A lone tryptophan sits in a helix beside a stretch of β-strand, on a surface otherwise crowded with lysines and arginines. That surface belongs to our target, a DUF3052 family protein from Dehalococcoidia, and the binder is a 68-residue minibinder. Every complex here is a computer model, and every outcome a prediction rather than a measurement.

Target: MEKDLAARLGIRPGSKVCLLRPDEDTVSRLSGRDITLIVNGLEENCDVILYWIDQSKGIGEKMAFLQSKVKPDGRIWVIMPRKEVAAERKLNIDWNEVQKEVLKTKLVDNKVVSINKEEYAIQFVIRKKYRKEGTKC

Starting binder: MKEEIVGNNRVIIEFDKNGYIKQVIAYDKDGNIVARQSQYEDDSPKRVEPVFTLDEYDDVIDIELIEV

Predicted structure:
């Protein structure tokens, strides 16, 4: 039996999880759990943020803002369609641009998982040097 | 680096200069990264083995690194 989606995304019981522009299937798959699920909303000190994008433009600034809302040991997942799906949908998404722009912030990527056959998610976390000192930016 | 097939996917295992696994990446037939896990910014990397999660179609959907 495959691992549960929530577990693969680092979502634990008691987590505060913010979903930005989610599809209904993913909301359904995360519902009914012992978590606080905030759909199309953003609160301070989120454990996990899931952010669906349809363009790479402005990603660095948006992610810096999201980083200010996530706990120091939390994570931000950027969800995007696979290359072929993005091309079919005529979306302006470039994975290398996303990574390059976000790496200019305090965030670093360390994991990719598949969400479904059309989408994957990149996990970004606050770099350890910014977490160990308890510093909030 | 090391290359192998896991389920339906080509997997690349990259090592650092000391032989520790740096990252493990799974690709689909079109070259998309479908799963990845690294020893992120670890100044003291661990001896690990990859563990793969496959869906019902034998496609890799997740990779974990487990300390050995």
């Amino acid at each position: 039996m495959e691992k549960d989606l929530a577990a693969r995304l680092g979502i634990r019981p008691g987590s505060k999880v913010c979903l930005l522009r989610p599809d209904e299937d993913t909301v359904s798959r995360l519902s009914g759990r012992d978590i606080t699920l905030i759909v199309n909303g953003l609160e301070e000190n989120c454990d996990v943020i899931l952010y669906w994008i349809d363009q790479s433009k402005g990603i660095g600034e948006k992610m810096a803002f999201l980083q200010s809302k996530v706990k120091p040991d939390g994570r931000i997942w950027v969800i995007m369609p696979r290359k072929e799906v993005a091309a079919e949908r005529k979306l302006n998404i470039d994975w290398n641009e996303v990574q390059k722009e976000v790496l200019k912030t305090k965030l670093v990527d360390n994991k990719v998982v598949s969400i479904n056959k059309e989408e994957y998610a990149i996990q970004f976390v606050i770099r350890k040097k910014y977490r160990k000192e308890g510093t909030k930016c | 680096m090391k290359e192998e097939i896991v389920g339906n996917n080509r997997v690349i295992i990259e090592f650092d200069k000391n032989g520790y696994i740096k990252q493990v990446i799974a690709y689909d037939k079109d070259g998309n990264i479908v799963a990845r896990q690294s020893q992120y910014e670890d100044d003291s990397p661990k001896r690990v083995e990859p563990v793969f999660t496959l869906d019902e179609y034998d496609d890799v959907i997740d990779i974990e690194l487990i300390e050995v």

At the start, the binder's fourth and sixth strands form backbone hydrogen bonds along the target's Asn110 to Ser114, while its loops reach the charged residues nearby. Each variant is compared with the template, the best design so far.

As for Val60 to Thr, the binder ends up with far weaker predicted binding. This loop valine only grazes the target's Ser114, and the variant has no reliable pose. Threonine swaps a methyl for a hydroxyl, which might unsettle the binder's own packing, but the contacts offer no explanation. The template stands.

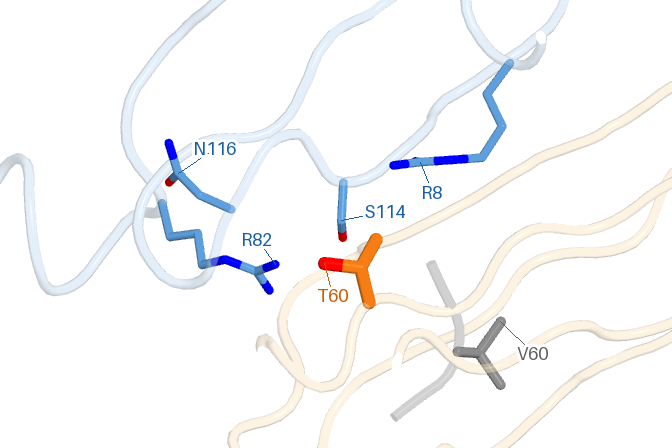
Val60 to Thr, overlaid on the template's pose, with the old side chain gray, the new one orange and the target's Arg8, Arg82, Ser114 and Asn116 blue. Here and below, any dashes link polar atoms that lie close in one sampled model; some don't hold up in repeat predictions, and the text doesn't count them.

The variant with Asp30 to Tyr and Glu64 to Gln gains predicted affinity. Loop residue Asp30 sits near the like-charged target Glu84, whereas tyrosine packs against it, plausibly relieving repulsion. On the sixth strand, Gln64 gives up a salt bridge to the target's Lys3. Neither substitution can be credited alone, and both enter the template.

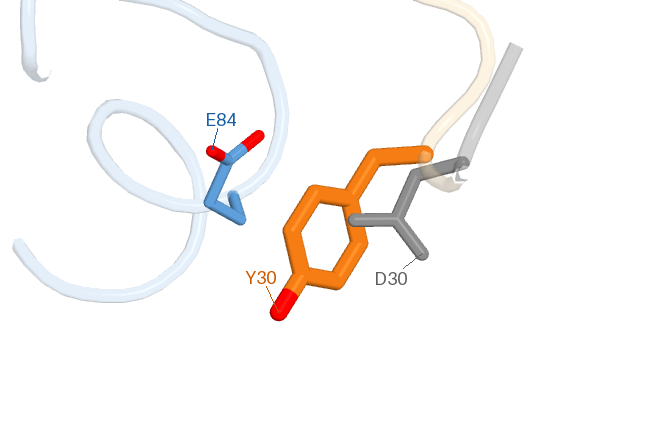
Asp30 to Tyr beside the target's Glu84.

If you make Gln37 to Asp, predicted binding goes up. On the fourth strand, glutamine hydrogen-bonds to the target's Asn110 and Lys111, which the shorter aspartate hardly reaches. However, the binder's Arg36 now packs against target Asn110, and its Tyr40 against target Val108. Perhaps the neighbors settle better, or a negative charge suits this basic surface. Asp37 is carried forward.

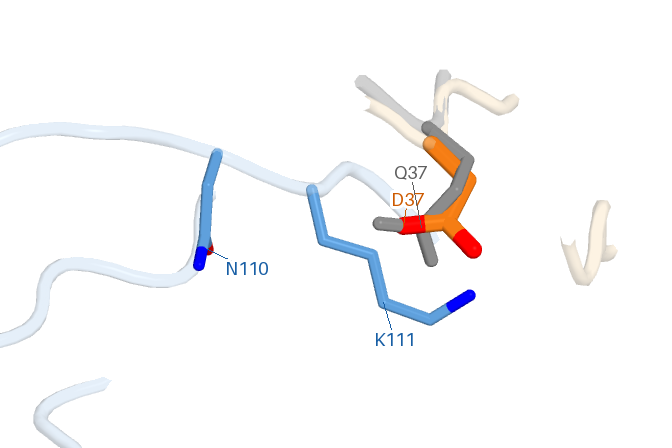
Gln37 to Asp near the target's Asn110 and Lys111.

Asn32 to Glu with Asp43 to Lys is worth a look, because the pair is predicted to impair binding. Loop residue Asn32 hydrogen-bonds to the target's Glu84, and glutamate replaces that bond with a meeting of like charges. Position 43, also in a loop, has no steady contact either way. The lost bond is the likelier culprit, and both substitutions are dropped.

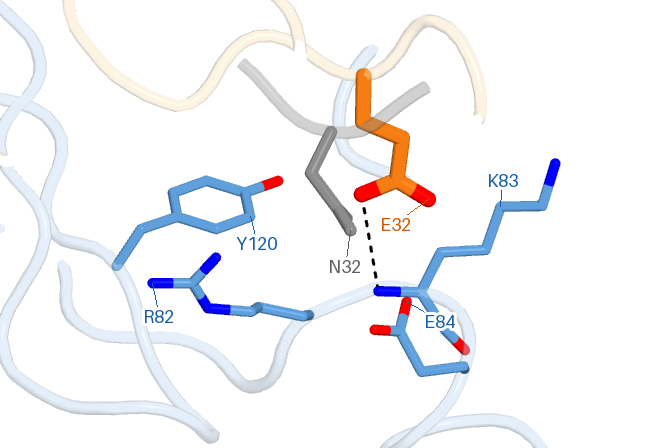
Asn32 to Glu among the target's Arg82, Lys83, Glu84 and Tyr120.

Following Asp42 to Phe and Thr53 to Val, the binder is predicted to bind more strongly. Loop position 42, previously without a steady contact, hydrogen-bonds through its backbone to the target's Lys128, and the binder's Tyr40 engages that lysine too. On the fifth strand, valine packs against target Lys3 as threonine does. Salt bridges from the binder's Asp55 and Asp59 to target Lys117 disappear, yet this pair joins the template.

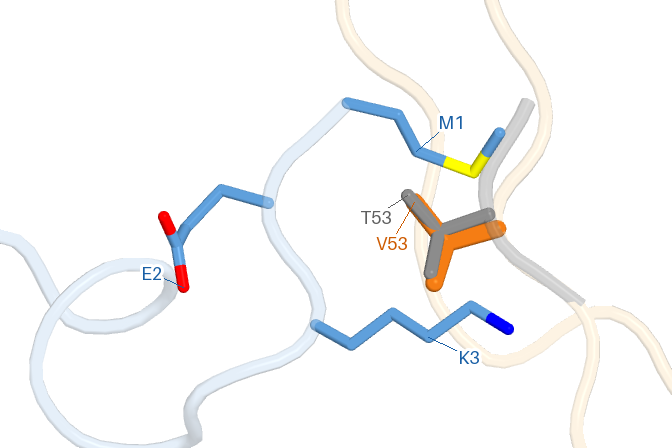
Thr53 to Val by the target's Met1, Glu2 and Lys3.

As for Asn32 to Tyr with Arg36 to Tyr, predicted binding ends up much worse. On the fourth strand, Tyr36 reaches the target's Trp95 but cannot reproduce arginine's salt bridge to target Asp109. Tyr32 loses asparagine's hydrogen bonds to the target's Lys83 and Glu84. The added aromatic packing seems a poor trade for these polar contacts, so the template stays.

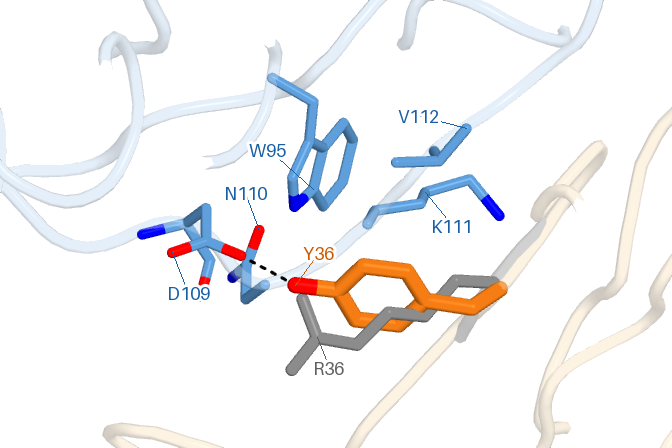
Arg36 to Tyr with the target's Trp95 and Asp109 to Val112.

The variant with Ile33 to Phe and Asp37 to Arg loses a great deal of predicted affinity. In the template, loop residue Ile33 rests against the target's Trp95 and Val112, and Asp37 lies near target Lys111. A ring might crowd the first spot and a positive charge be repelled at the second, but without a trustworthy pose these are guesses. Neither is kept.

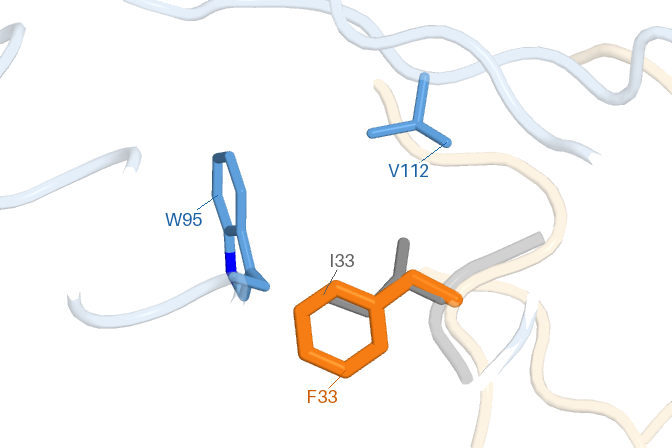
Ile33 to Phe at the target's Trp95 and Val112.

If you make Arg36 to Lys and Val60 to Asp, predicted binding drops sharply. Lysine keeps the salt bridge to the target's Asp109 but loses the hydrogen bond to its backbone, which arginine's broader head can supply. Asp60 puts a charge where even threonine fares badly, and only brushes the target's Lys3 and Ser114. Either could be responsible, and both are discarded.

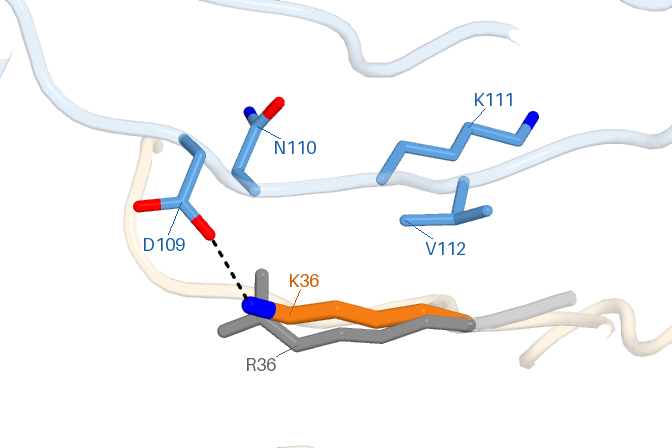
Arg36 to Lys alongside the target's Asp109, Asn110, Lys111 and Val112.

Ser38 to Ala is worth a look, because it weakens predicted binding. This fourth-strand serine hydrogen-bonds to the backbone of the target's Asn110. Alanine pairs backbone to backbone instead, while the binder's Tyr40 and Glu41 lose their hold on that asparagine. The hydroxyl may help position the following loop, and serine stays.

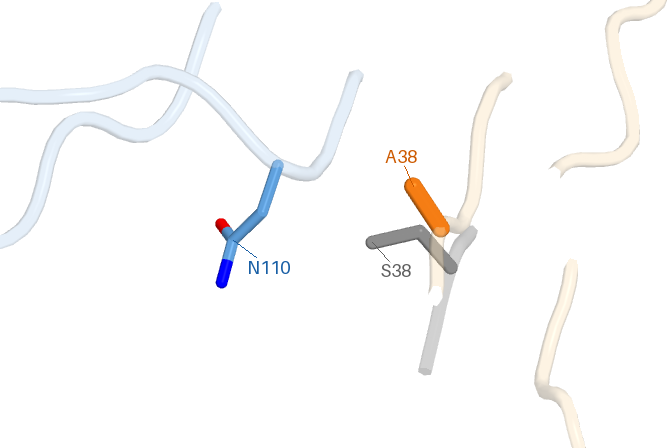
Ser38 to Ala next to the target's Asn110.

Following Tyr40 to Trp and Phe42 to Ile, the binder is expected to bind more weakly. Tyr40 packs against the target's Val108, Asn110, Val125 and Lys128, and of these tryptophan keeps only Val108. Ile42 loses the backbone bond to target Lys128. The loop seems to fit less well with this pair, so the template is unchanged.

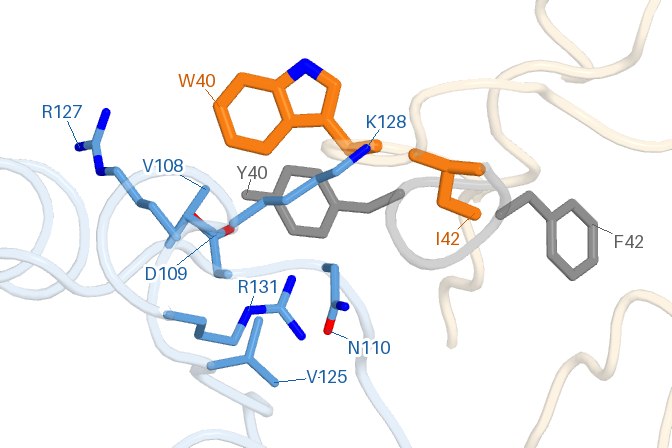
Tyr40 to Trp and Phe42 to Ile near the target's Val108, Asn110, Val125 and Lys128.

As for Asn32 to Glu with Val60 to Ile, the binder ends up far worse in predicted binding. Glu32 again lacks the hydrogen bond to the target's Glu84, and the binder's Asp28 loses its salt bridge to target Arg82. Ile60, like valine, just skims target Ser114. If it contributes, position 60 may be sensitive to size as well as polarity. Both are set aside.

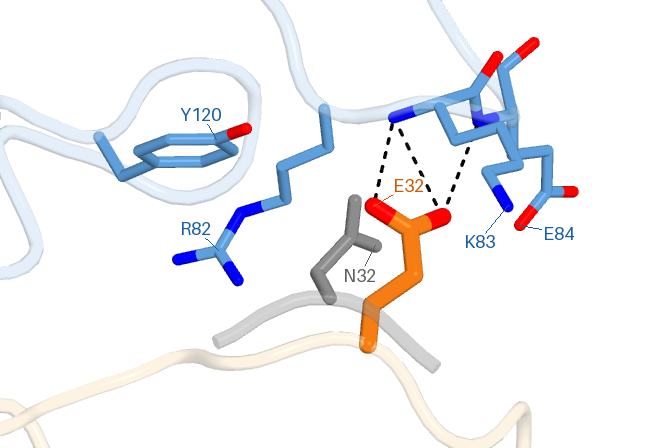
Asn32 to Glu, shown with the target's Arg82, Lys83, Glu84 and Tyr120.

The Ile63 to Asn variant loses predicted affinity. Either residue hydrogen-bonds to the target's Lys111 through its backbone, but the binder's Tyr40 sheds contacts with target Asn110, Val125 and Lys128. The effect looks indirect, perhaps because a polar side chain supports the sixth strand less well. Isoleucine remains.

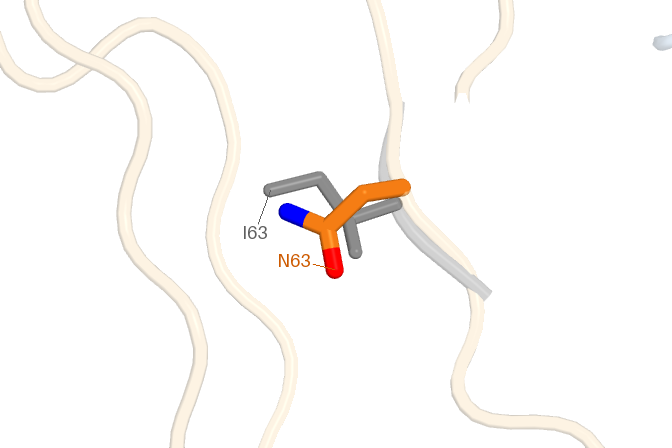
Ile63 to Asn, with no target residue close enough to draw.

If you make Ala35 to Val, predicted binding falls steeply. Both side chains make only glancing contact with the target's Val112, yet the binder's Asp28 and Asn32 lose touch with target Arg82, and its Gly31 with target Lys83. Extra bulk on the fourth strand may displace the neighboring loop, so the template keeps alanine.

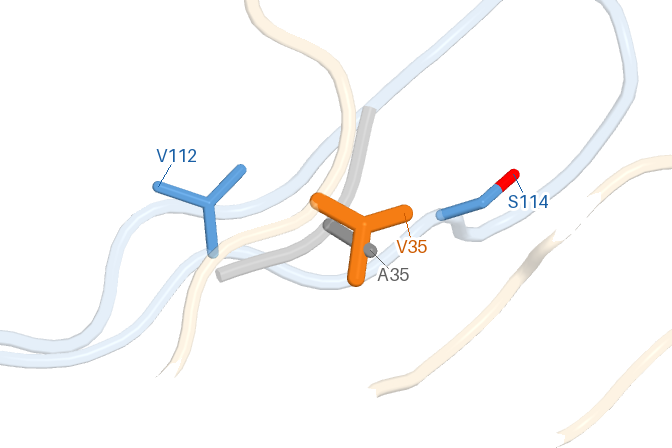
Ala35 to Val near the target's Val112 and Ser114.

Val53 to Thr is worth a look, because this reversal lowers predicted binding. Threonine now makes no steady contact with the target's Lys3, and the binder's Tyr40 loosens from target Lys128, although the salt bridges to target Lys117 return. Valine therefore helps in its own right, perhaps by better suiting the lysine's hydrocarbon stem, and it stays.

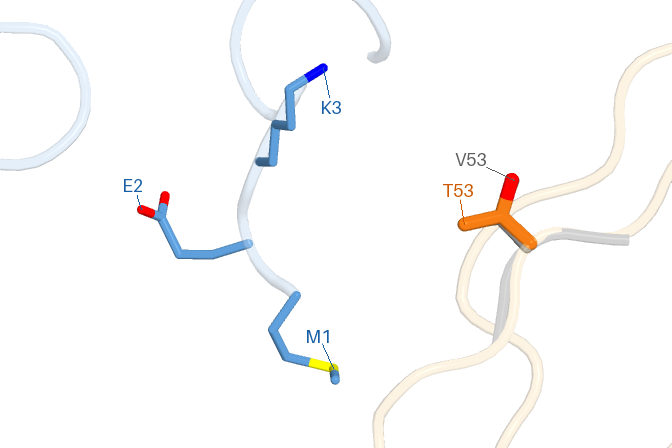
Val53 to Thr by the target's Met1, Glu2 and Lys3.

Following Ile33 to Thr and Leu54 to Gln, the binder is predicted to bind more weakly. The smaller, more polar Thr33 keeps contact with the target's Val112 but loses Trp95. On the fifth strand, Leu54 has no steady target contact and glutamine scarcely meets target Lys3. Lost hydrophobic packing, at the interface or within the binder, could explain the result. Neither is adopted.

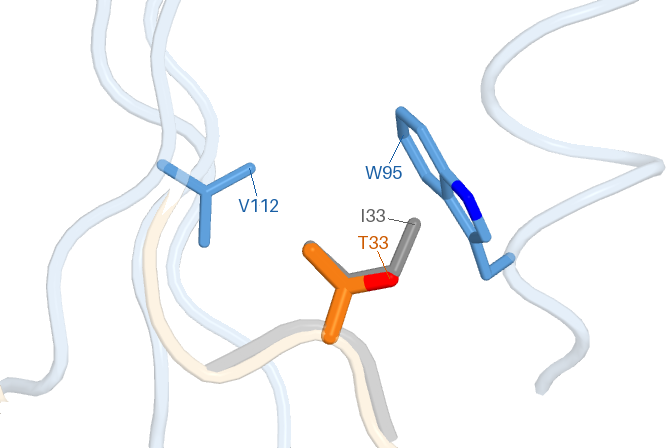
Ile33 to Thr with the target's Trp95 and Val112.

As for Tyr30 to Glu with Val34 to Phe, predicted binding ends up worse. Glu30 puts a negative charge back beside the target's Glu84. On the fourth strand, Phe34 keeps the backbone bonds to target Ser114 and packs against target Arg82, which loses its contacts with the binder's Asp28 and Asn32. Repulsion and crowding are both plausible, and the pair is left out.

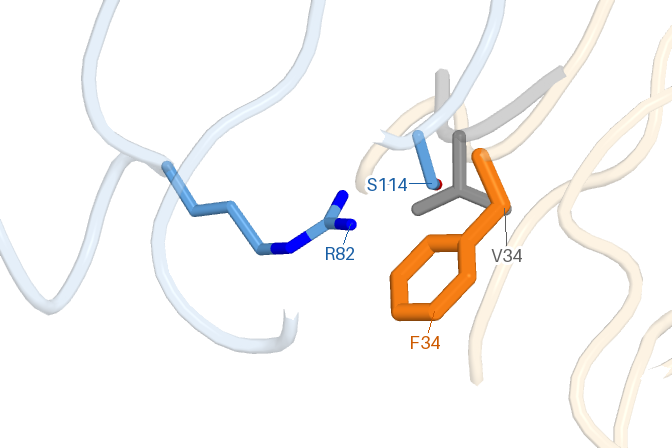
Val34 to Phe near the target's Arg82 and Ser114.

The best design overall carries Tyr30, Asp37, Phe42, Val53 and Gln64. Its modeled interface is confident, and it is predicted to bind far better than the starting binder.

Final binder: MKEEIVGNNRVIIEFDKNGYIKQVIAYDKYGNIVARDSQYEFDSPKRVEPVFVLDEYDDVIDIQLIEV

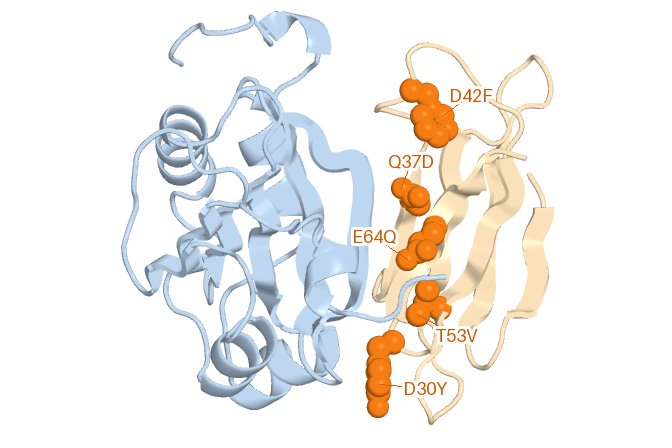
The final complex, with the target pale blue, the binder pale orange and the substituted side chains as orange spheres.

Against this target, the predictions favor backbone bonds from binder positions 34, 36, 61 and 63 to the target's Lys111 to Ser114. Along that stretch they prefer an arginine at binder position 36 for target Asp109, an aspartate at 37, a serine hydroxyl at 38 and a small residue at 35.

Around those strands, the favored binder has Ile33 against target Trp95, Tyr40 between target Val108 and Lys128, and Val53 against target Lys3. Near the target's Arg82 to Glu84, it keeps Asp28 for the arginine and neutral residues, Tyr30 and Asn32, for the glutamate. The preferences at 30, 32, 33, 36 and 40 are less certain, since those positions change only in pairs.

The predictions discourage acids at binder positions 30 and 32, extra bulk at 33 to 35, and replacing Val60 or Ile63, whose side chains hardly meet the target. Nor do they reward every salt bridge, since the best design gives up those to the target's Lys3 and Lys117.